# Mutations at the interface between a nanobody and a bacterial cupin protein

The starting design is a nanobody that sits against a bacterial cupin type-2 domain-containing protein, mainly through its CDR2 and CDR3 loops. All structures and binding changes reported here are computational predictions rather than observations.

Target sequence: MDKYLITREEIDTLTGISKTHFLNDNAKRSNKSLGDLTGLTGFGFHIIEVEPGRESSEFHKHYHEDECVYVLEGEATAKIGAHSYSIKAGDFIGYRAGGQAHSIENTGDTTLKCIVVGQRLDHDVGDYPNLQKRIYRQQGLPWNLVDIAAISEPKAGKKV

Starting nanobody: QVQLVESGGGLVQAGGSLRLSCAASGRTFSNYIMGWFRQAPGKEREFVAAINRLGTATYYADSVKGRFTISRDNAKNTVYLQMNSLKPEDTAVYYCAASQGEWRQARYKQGYDYWGQGTQVTVSS

Structure prediction before any mutation:
Amino acid sequence: MDKYLITREEIDTLTGISKTHFLNDNAKRSNKSLGDLTGLTGFGFHIIEVEPGRESSEFHKHYHEDECVYVLEGEATAKIGAHSYSIKAGDFIGYRAGGQAHSIENTGDTTLKCIVVGQRLDHDVGDYPNLQKRIYRQQGLPWNLVDIAAISEPKAGKKV
Amino acid sequence: QVQLVESGGGLVQAGGSLRLSCAASGRTFSNYIMGWFRQAPGKEREFVAAINRLGTATYYADSVKGRFTISRDNAKNTVYLQMNSLKPEDTAVYYCAASQGEWRQARYKQGYDYWGQGTQVTVSS
Repeated sequence: MDKYLITREEIDTLTGISKTHFLNDNAKRSNKSLGDLTGLTGFGFHIIEVEPGRESSEFHKHYHEDECVYVLEGEATAKIGAHSYSIKAGDFIGYRAGGQAHSIENTGDTTLKCIVVGQRLDHDVGDYPNLQKRIYRQQGLPWNLVDIAAISEPKAGKKV
Repeated sequence: QVQLVESGGGLVQAGGSLRLSCAASGRTFSNYIMGWFRQAPGKEREFVAAINRLGTATYYADSVKGRFTISRDNAKNTVYLQMNSLKPEDTAVYYCAASQGEWRQARYKQGYDYWGQGTQVTVSS
């Protein structure tokens, strides 16, 4: 575990990992996970590429983890809550924990290239509002995806 | 989908060395985090070592640090575990595993999607 520096030339020659989101077949991107390659564990740092017509993720929010995006190349449409925004190279989006659900679709004609940074806490909860599903992520356990309608909301016992 | 086959297990005296190999079949071996786990009779399967897709980061269980070395050869689709200074408590079935998940999950059995059948390592006193 001695690698700290990945040069621009090395990054350019990396094969990105093609990923399709498990809830959205159109959410397909290529990831170069530079944080993982250098042994970082506290957050993810990715160079992503999204082809025209594809999405970066399924529309979602995080309850505990901050996430952000910086556009390196291209242009796209970001949905944040009920609003859509045109984004282009040089733009920054901060997706604060507990904020509105979000996604990016490459509505341009060229590859969208972004830096994506996201916290990696021991625990996080995410919602997929368009699908009414919730994901629970706990370090060391499998991800749990549940239909929100199936969730029980018990209360802690209180002696009266 | 990837299939994993371990080899190189056997009987060795305490203080000896052994090198395990795990051959992967299937495409895109370089896309996988690779790990070694072990299970002694009556115990839970425990983490031993992991290596990221390019071999640029590793994890080791505290019990094996300084004695075991994980490595990979992506051209041969093979991951290795060099085990030195073996102790009787290293006796176990050793399993190779593969993951396309996050690096931080590589220390946990739940972070892995594919598993080999295991190879027996027995360290005699």

Numbering runs sequentially along each chain, not by an antibody scheme. CDR2 meets the target's helical Asp36 and Leu37 and its N-terminal residues Lys3, Thr15 and Ile17. CDR3 extends from target Asp36, Gly39 and Thr41 past Arg120 to the loop from Gln139 to Pro142. Each mutant is built on the parent sequence, the best design at that point, and compared with it.

## 1. R104L

Against the parent sequence, R104L likely loses on binding. Arg104 in CDR3 rests on target Thr41 and Arg120 and hydrogen-bonds to the backbone of Arg120 and Leu121, despite nearby positive charge. The mutant has no reliable pose and is dropped. Leucine's side chain cannot donate hydrogen bonds, which may explain the loss.

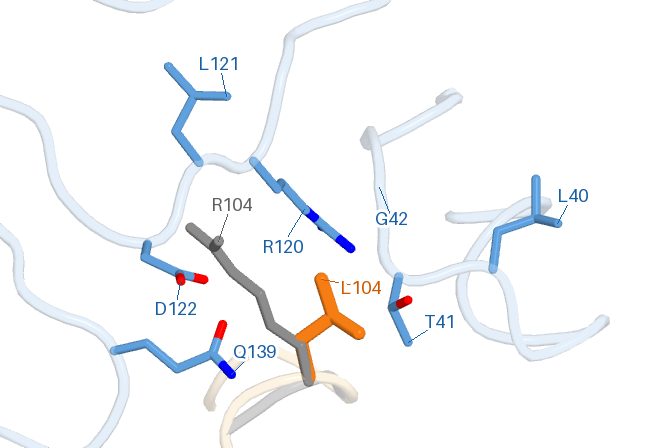
R104L overlaid on the parent pose, with the old side chain gray, the new one orange, and target residues including Thr41, Arg120 and Leu121 blue. Dashes in these pictures mark polar contacts in a single prediction; some don't hold up in repeat predictions, and the text doesn't count them.

## 2. Q105L

Once Q105L is in the sequence, predicted affinity is lower. Gln105 in CDR3 only grazes target Gln139 and Gly140, yet the leucine mutant cannot be placed with confidence. So little contact does not explain the result. Glutamine stays.

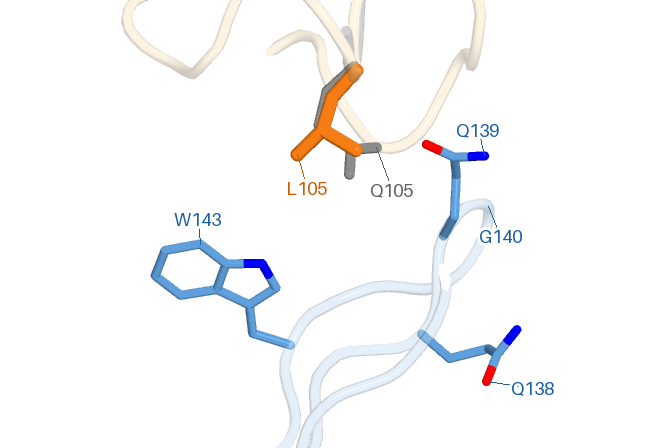
Q105L with target Gln139, Gly140 and Trp143.

## 3. L54W+T58K

Our model suggests that L54W+T58K hinders recognition of the target. In CDR2, Leu54 lies against target Leu37, while Thr58 brushes Met1. No dependable pose emerges, and the pair is discarded. Either the bulky indole or the added charge could be responsible.

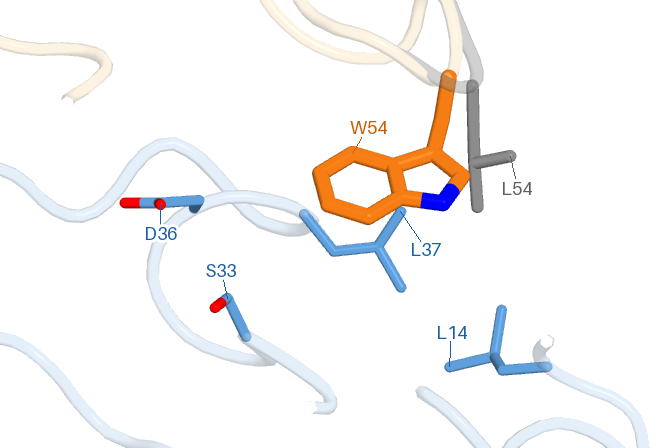
L54W with target Leu14, Asp36 and Leu37.

## 4. R53A

Versus the parent sequence, R53A is predicted to bind far better. Arg53 in CDR2 hydrogen-bonds to the backbone of target Thr15 and lies on Ile17 and Leu37; alanine merely skims Leu37. However, the binder's Gln100 now reaches target Ile17, and its Trp103 gains a backbone hydrogen bond to target Asp36. Removing a long, charged side chain from this nonpolar patch may let CDR3 settle closer. The mutant becomes the parent.

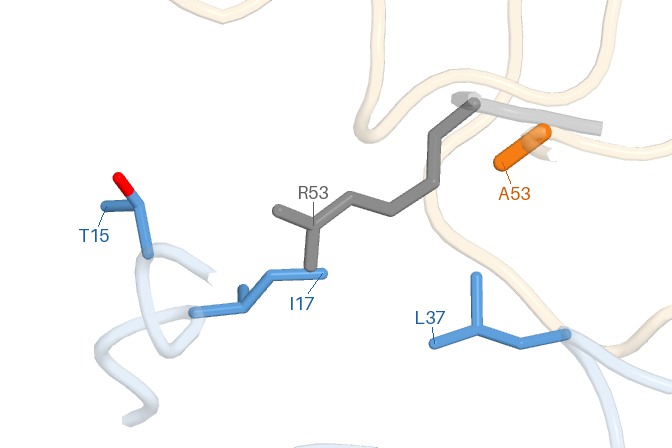
R53A with target Thr15, Ile17 and Leu37.

## 5. N31T+S99T+G111F

Computed binding places N31T+S99T+G111F above the parent sequence. In CDR1, Thr31 trades asparagine's hydrogen bond to the target Thr15 backbone for packing on Thr15 and Ile17. In CDR3, position 99 has no persistent contact either way, while Phe111 covers target Gly140 and Leu141, where glycine made no stable contact. Added nonpolar contact plausibly helps, although no single mutation can be credited. All three are carried forward.

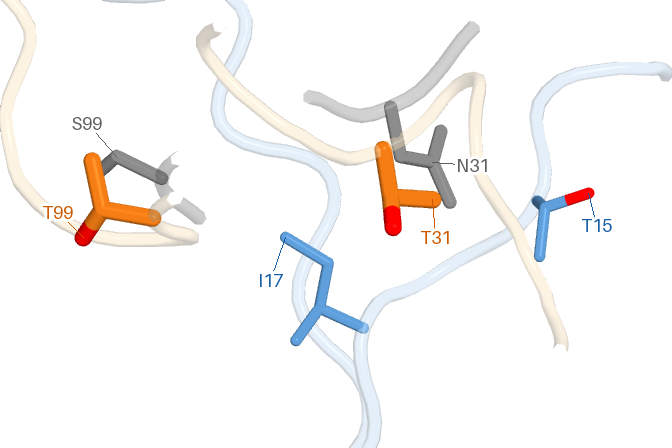
N31T and S99T with target Thr15 and Ile17.

## 6. L54F+T56E

Against the parent sequence, L54F+T56E likely loses heavily on binding. Phe54 adds target Ile6 to leucine's contacts with Leu14 and Leu37. Glu56 gives up threonine's hydrogen bond to the target Leu37 backbone and bonds instead to the backbone of Asp2 and Lys3, close to Asp2's negative charge. The binder's Thr31 also leaves target Thr15. Repulsion and the lost bond to the helix may outweigh the extra packing. Neither mutation is kept.

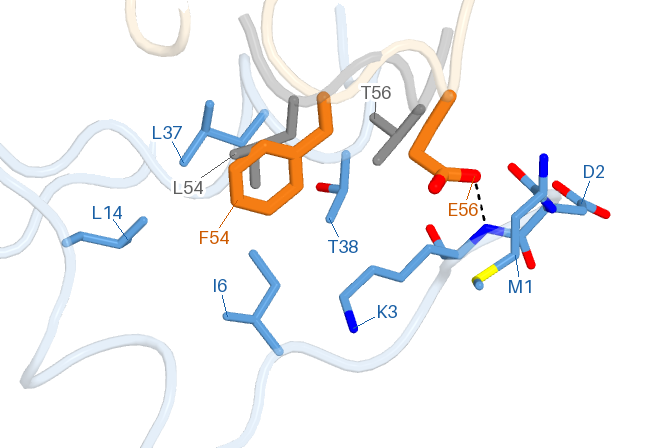
L54F and T56E with target Asp2, Lys3, Ile6 and Leu37.

## 7. T31S+F111L

With T31S+F111L in the sequence, affinity is expected to fall. Ser31 keeps target Ile17 but loses Thr15, and Leu111 keeps target Gly140 but loses Leu141. Both side chains are smaller and presumably bury less surface. The parent is unchanged.

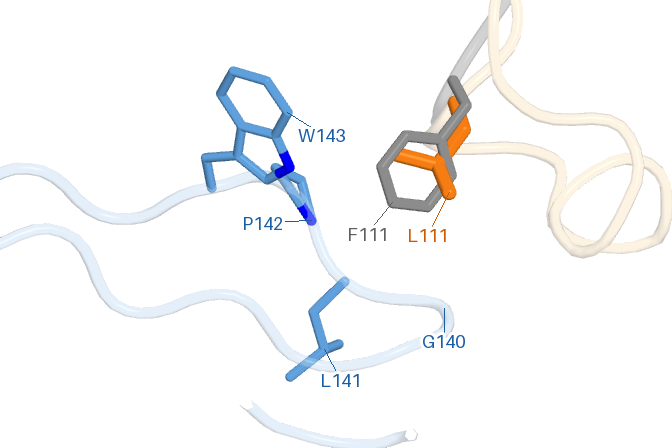
F111L with target Gly140, Leu141 and Trp143.

## 8. T31S+E102D+W103Y

The model suggests that T31S+E102D+W103Y severely hinders recognition. In the parent, Thr31 contacts target Thr15 and Ile17, Glu102 forms a salt bridge with target Arg120, and Trp103 covers target Asp36 and Gly39. Shrinking all three may weaken several supports together, but the mutant's pose is too uncertain to show this. It is set aside.

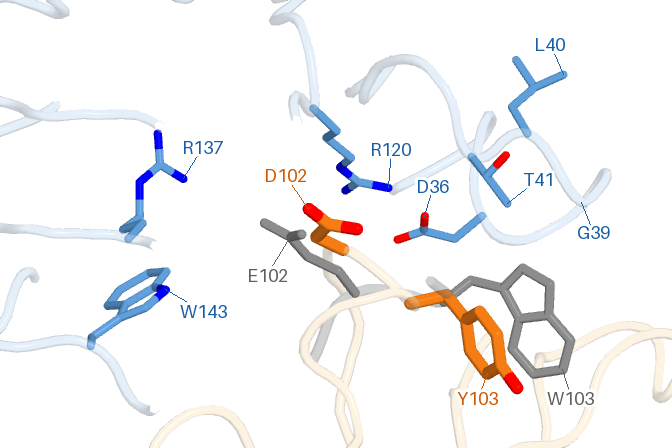
E102D and W103Y with target Asp36, Gly39 and Arg120.

## 9. R104M

Versus the parent sequence, R104M is modelled to bind worse. Methionine preserves packing on target Thr41 and Arg120 and removes the like-charge pairing, but forfeits hydrogen bonds to Gln139 and the backbone of Arg120 and Leu121. The binder's Tyr108 picks up a bond to target Gln139, and its Phe111 shifts from target Leu141 to Trp143. Arginine's hydrogen bonds appear to be worth the repulsion, and it stays.

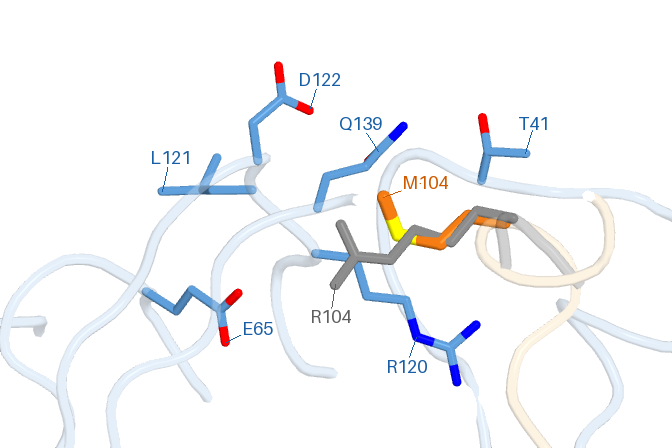
R104M with target Thr41, Arg120, Leu121 and Gln139.

## 10. G55L+Y108H+F111Q

The prediction puts G55L+Y108H+F111Q far below the parent sequence. Gly55 in CDR2 lightly touches target Met1, while Tyr108 and Phe111 in CDR3 lie over target Gly140. No trustworthy pose results, and the mutant is dropped. Lost nonpolar cover or new bulk at position 55 could each contribute.

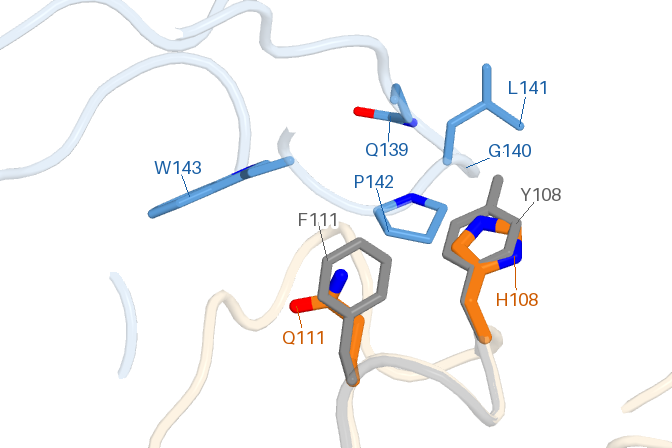
Y108H and F111Q overlaid on the parent pose, with target Gly140 and Leu141.

## 11. N52K+Q100E+Y108T

Against the parent sequence, N52K+Q100E+Y108T likely binds much more weakly. Asn52 in CDR2 hydrogen-bonds to the backbone of target Asp36 and Leu37, Gln100 meets target Ile17, and Tyr108 meets target Gly140. Lysine may be too long to reproduce asparagine's bonds, but with three changes and no clear pose, the cause is unresolved. None is retained.

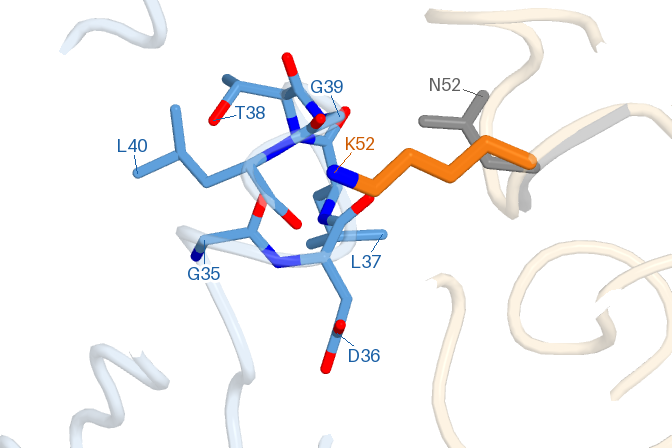
N52K overlaid on the parent pose, with target Asp36 and Leu37.

## 12. G55R+Y59I+W103L

Once G55R+Y59I+W103L is introduced, predicted affinity drops sharply. Gly55 and Tyr59 in CDR2 make only glancing contact with target Met1 and Thr41, respectively. Leu103 lacks the broad ring that covers target Asp36 and Gly39, a plausible though unisolated cause. The mutant finds no convincing pose and is discarded.

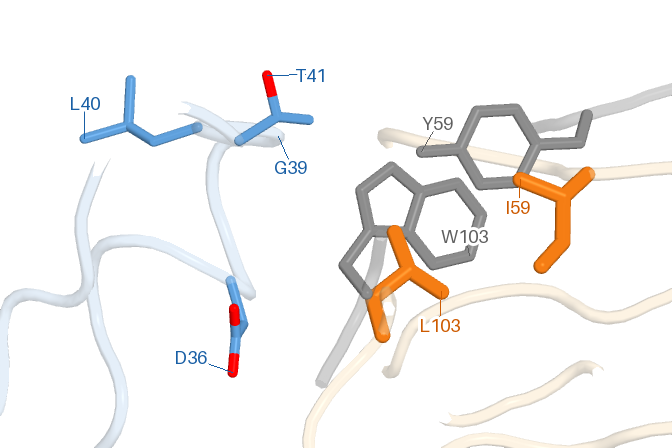
W103L and Y59I with target Asp36, Gly39 and Thr41.

## 13. T56S+Q110H

Our model suggests that T56S+Q110H enhances recognition. Ser56 preserves threonine's contact with target Lys3 and its hydrogen bond to the Leu37 backbone. His110 in CDR3 retains glutamine's bond to the target Gly140 backbone and its packing on Pro142, and adds Leu141. The binder's Leu54 also gains target Ile6. Extending packing while preserving hydrogen bonds may explain the gain, and the pair enters the parent.

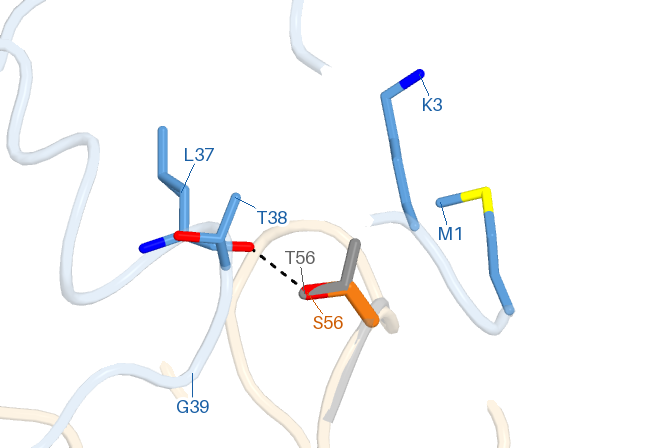
T56S with target Lys3 and Leu37.

## 14. E102D

Versus the parent sequence, E102D is expected to bind worse. Aspartate keeps the salt bridge to target Arg120, but its charge now lies near target Asp36, and the binder's Leu54 loses target Ile6. Glutamate's extra methylene probably lets it reach Arg120 while avoiding that repulsion, and it is retained.

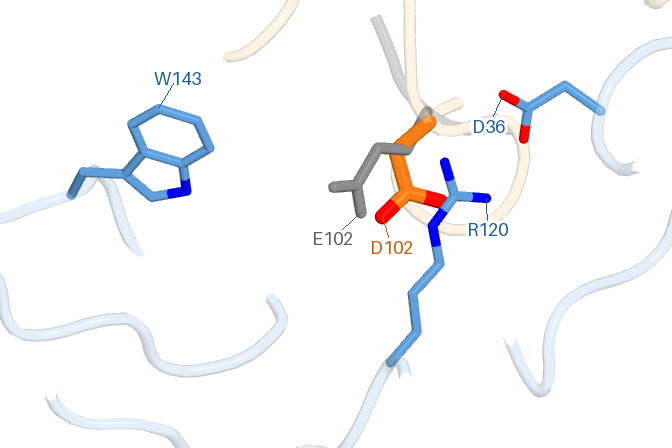
E102D with target Asp36 and Arg120.

## 15. W103Q

In predicted binding, W103Q falls far below the parent sequence. Glutamine still touches target Asp36 and bonds to the Leu40 backbone, but loses Gly39 and the backbone hydrogen bond to Asp36. The binder's Asn52, Leu54 and Arg104 also lose their respective contacts with target Leu37, Ile6 and Thr41. Tryptophan, which stays, seems to seat both loops by lying flat over the target's glycine.

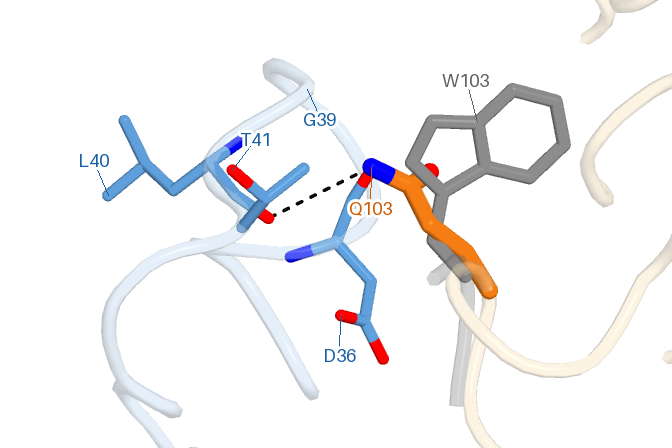
W103Q with target Asp36, Gly39 and Leu40.

## 16. T31N+R104F+F111V

Against the parent sequence, T31N+R104F+F111V likely loses on binding. Asn31 releases target Thr15. Phe104 lies on target Thr41, Arg120 and Gln139 without arginine's hydrogen bonds, and Val111 no longer holds target Gly140, Leu141 or Trp143. New hydrogen bonds from the binder's Tyr108 and His110 to that loop apparently do not compensate. The parent stands.

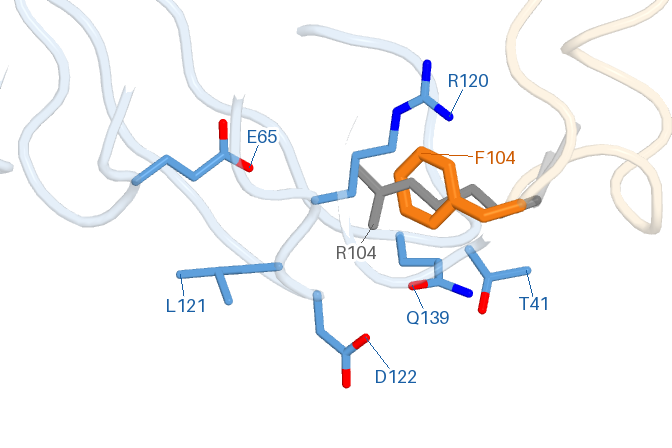
R104F with target Thr41, Arg120 and Gln139.

## 17. N52D+Y108F

Once N52D+Y108F is in the sequence, computed affinity is much lower. Unlike asparagine, charged aspartate cannot donate side-chain hydrogen bonds to the backbone of target Asp36 and Leu37, and Asp36 may repel it. Phe108 removes the hydroxyl from the ring that lies on target Gly140. Without a credible pose, their effects cannot be separated, and neither is kept.

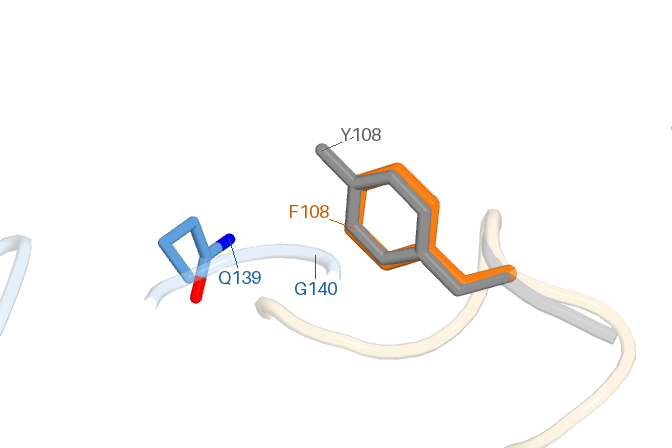
Y108F overlaid on the parent pose, with target Gln139 and Gly140.

## The resulting design and the target's preferences

The best design is mutant 13, which carries N31T+R53A+T56S+S99T+Q110H+G111F. It has a confidently modelled interface and is predicted to bind far better than the start.

Final nanobody: QVQLVESGGGLVQAGGSLRLSCAASGRTFSTYIMGWFRQAPGKEREFVAAINALGSATYYADSVKGRFTISRDNAKNTVYLQMNSLKPEDTAVYYCAATQGEWRQARYKHFYDYWGQGTQVTVSS

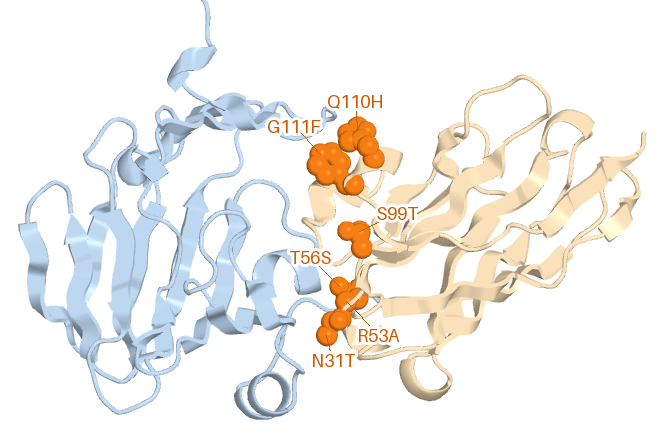
The final complex, with the target pale blue, the binder pale orange and side chains that differ from the start as orange spheres.

Around the target's Asp36 and Leu37, the predictions favor compact hydrogen-bond donors, the binder's Asn52 and Ser56, together with the broad ring of Trp103 over target Gly39. Near target Arg120, they favor Glu102 for the salt bridge and Arg104 for hydrogen bonds to the backbone. On the target's N-terminal surface, they favor a small residue at binder position 53, with Thr31 and Leu54 supplying packing. Over the target loop from Gly140 to Trp143, they favor the rings of Tyr108, His110 and Phe111. Support is firmest for binder positions 53 and 102 to 104, where single mutations isolate the effect.

The predictions disfavor arginine at binder position 53, leucine at 105, smaller side chains at 103 or 111, nonpolar replacements at 104, and acidic groups close to target Asp2 or Asp36.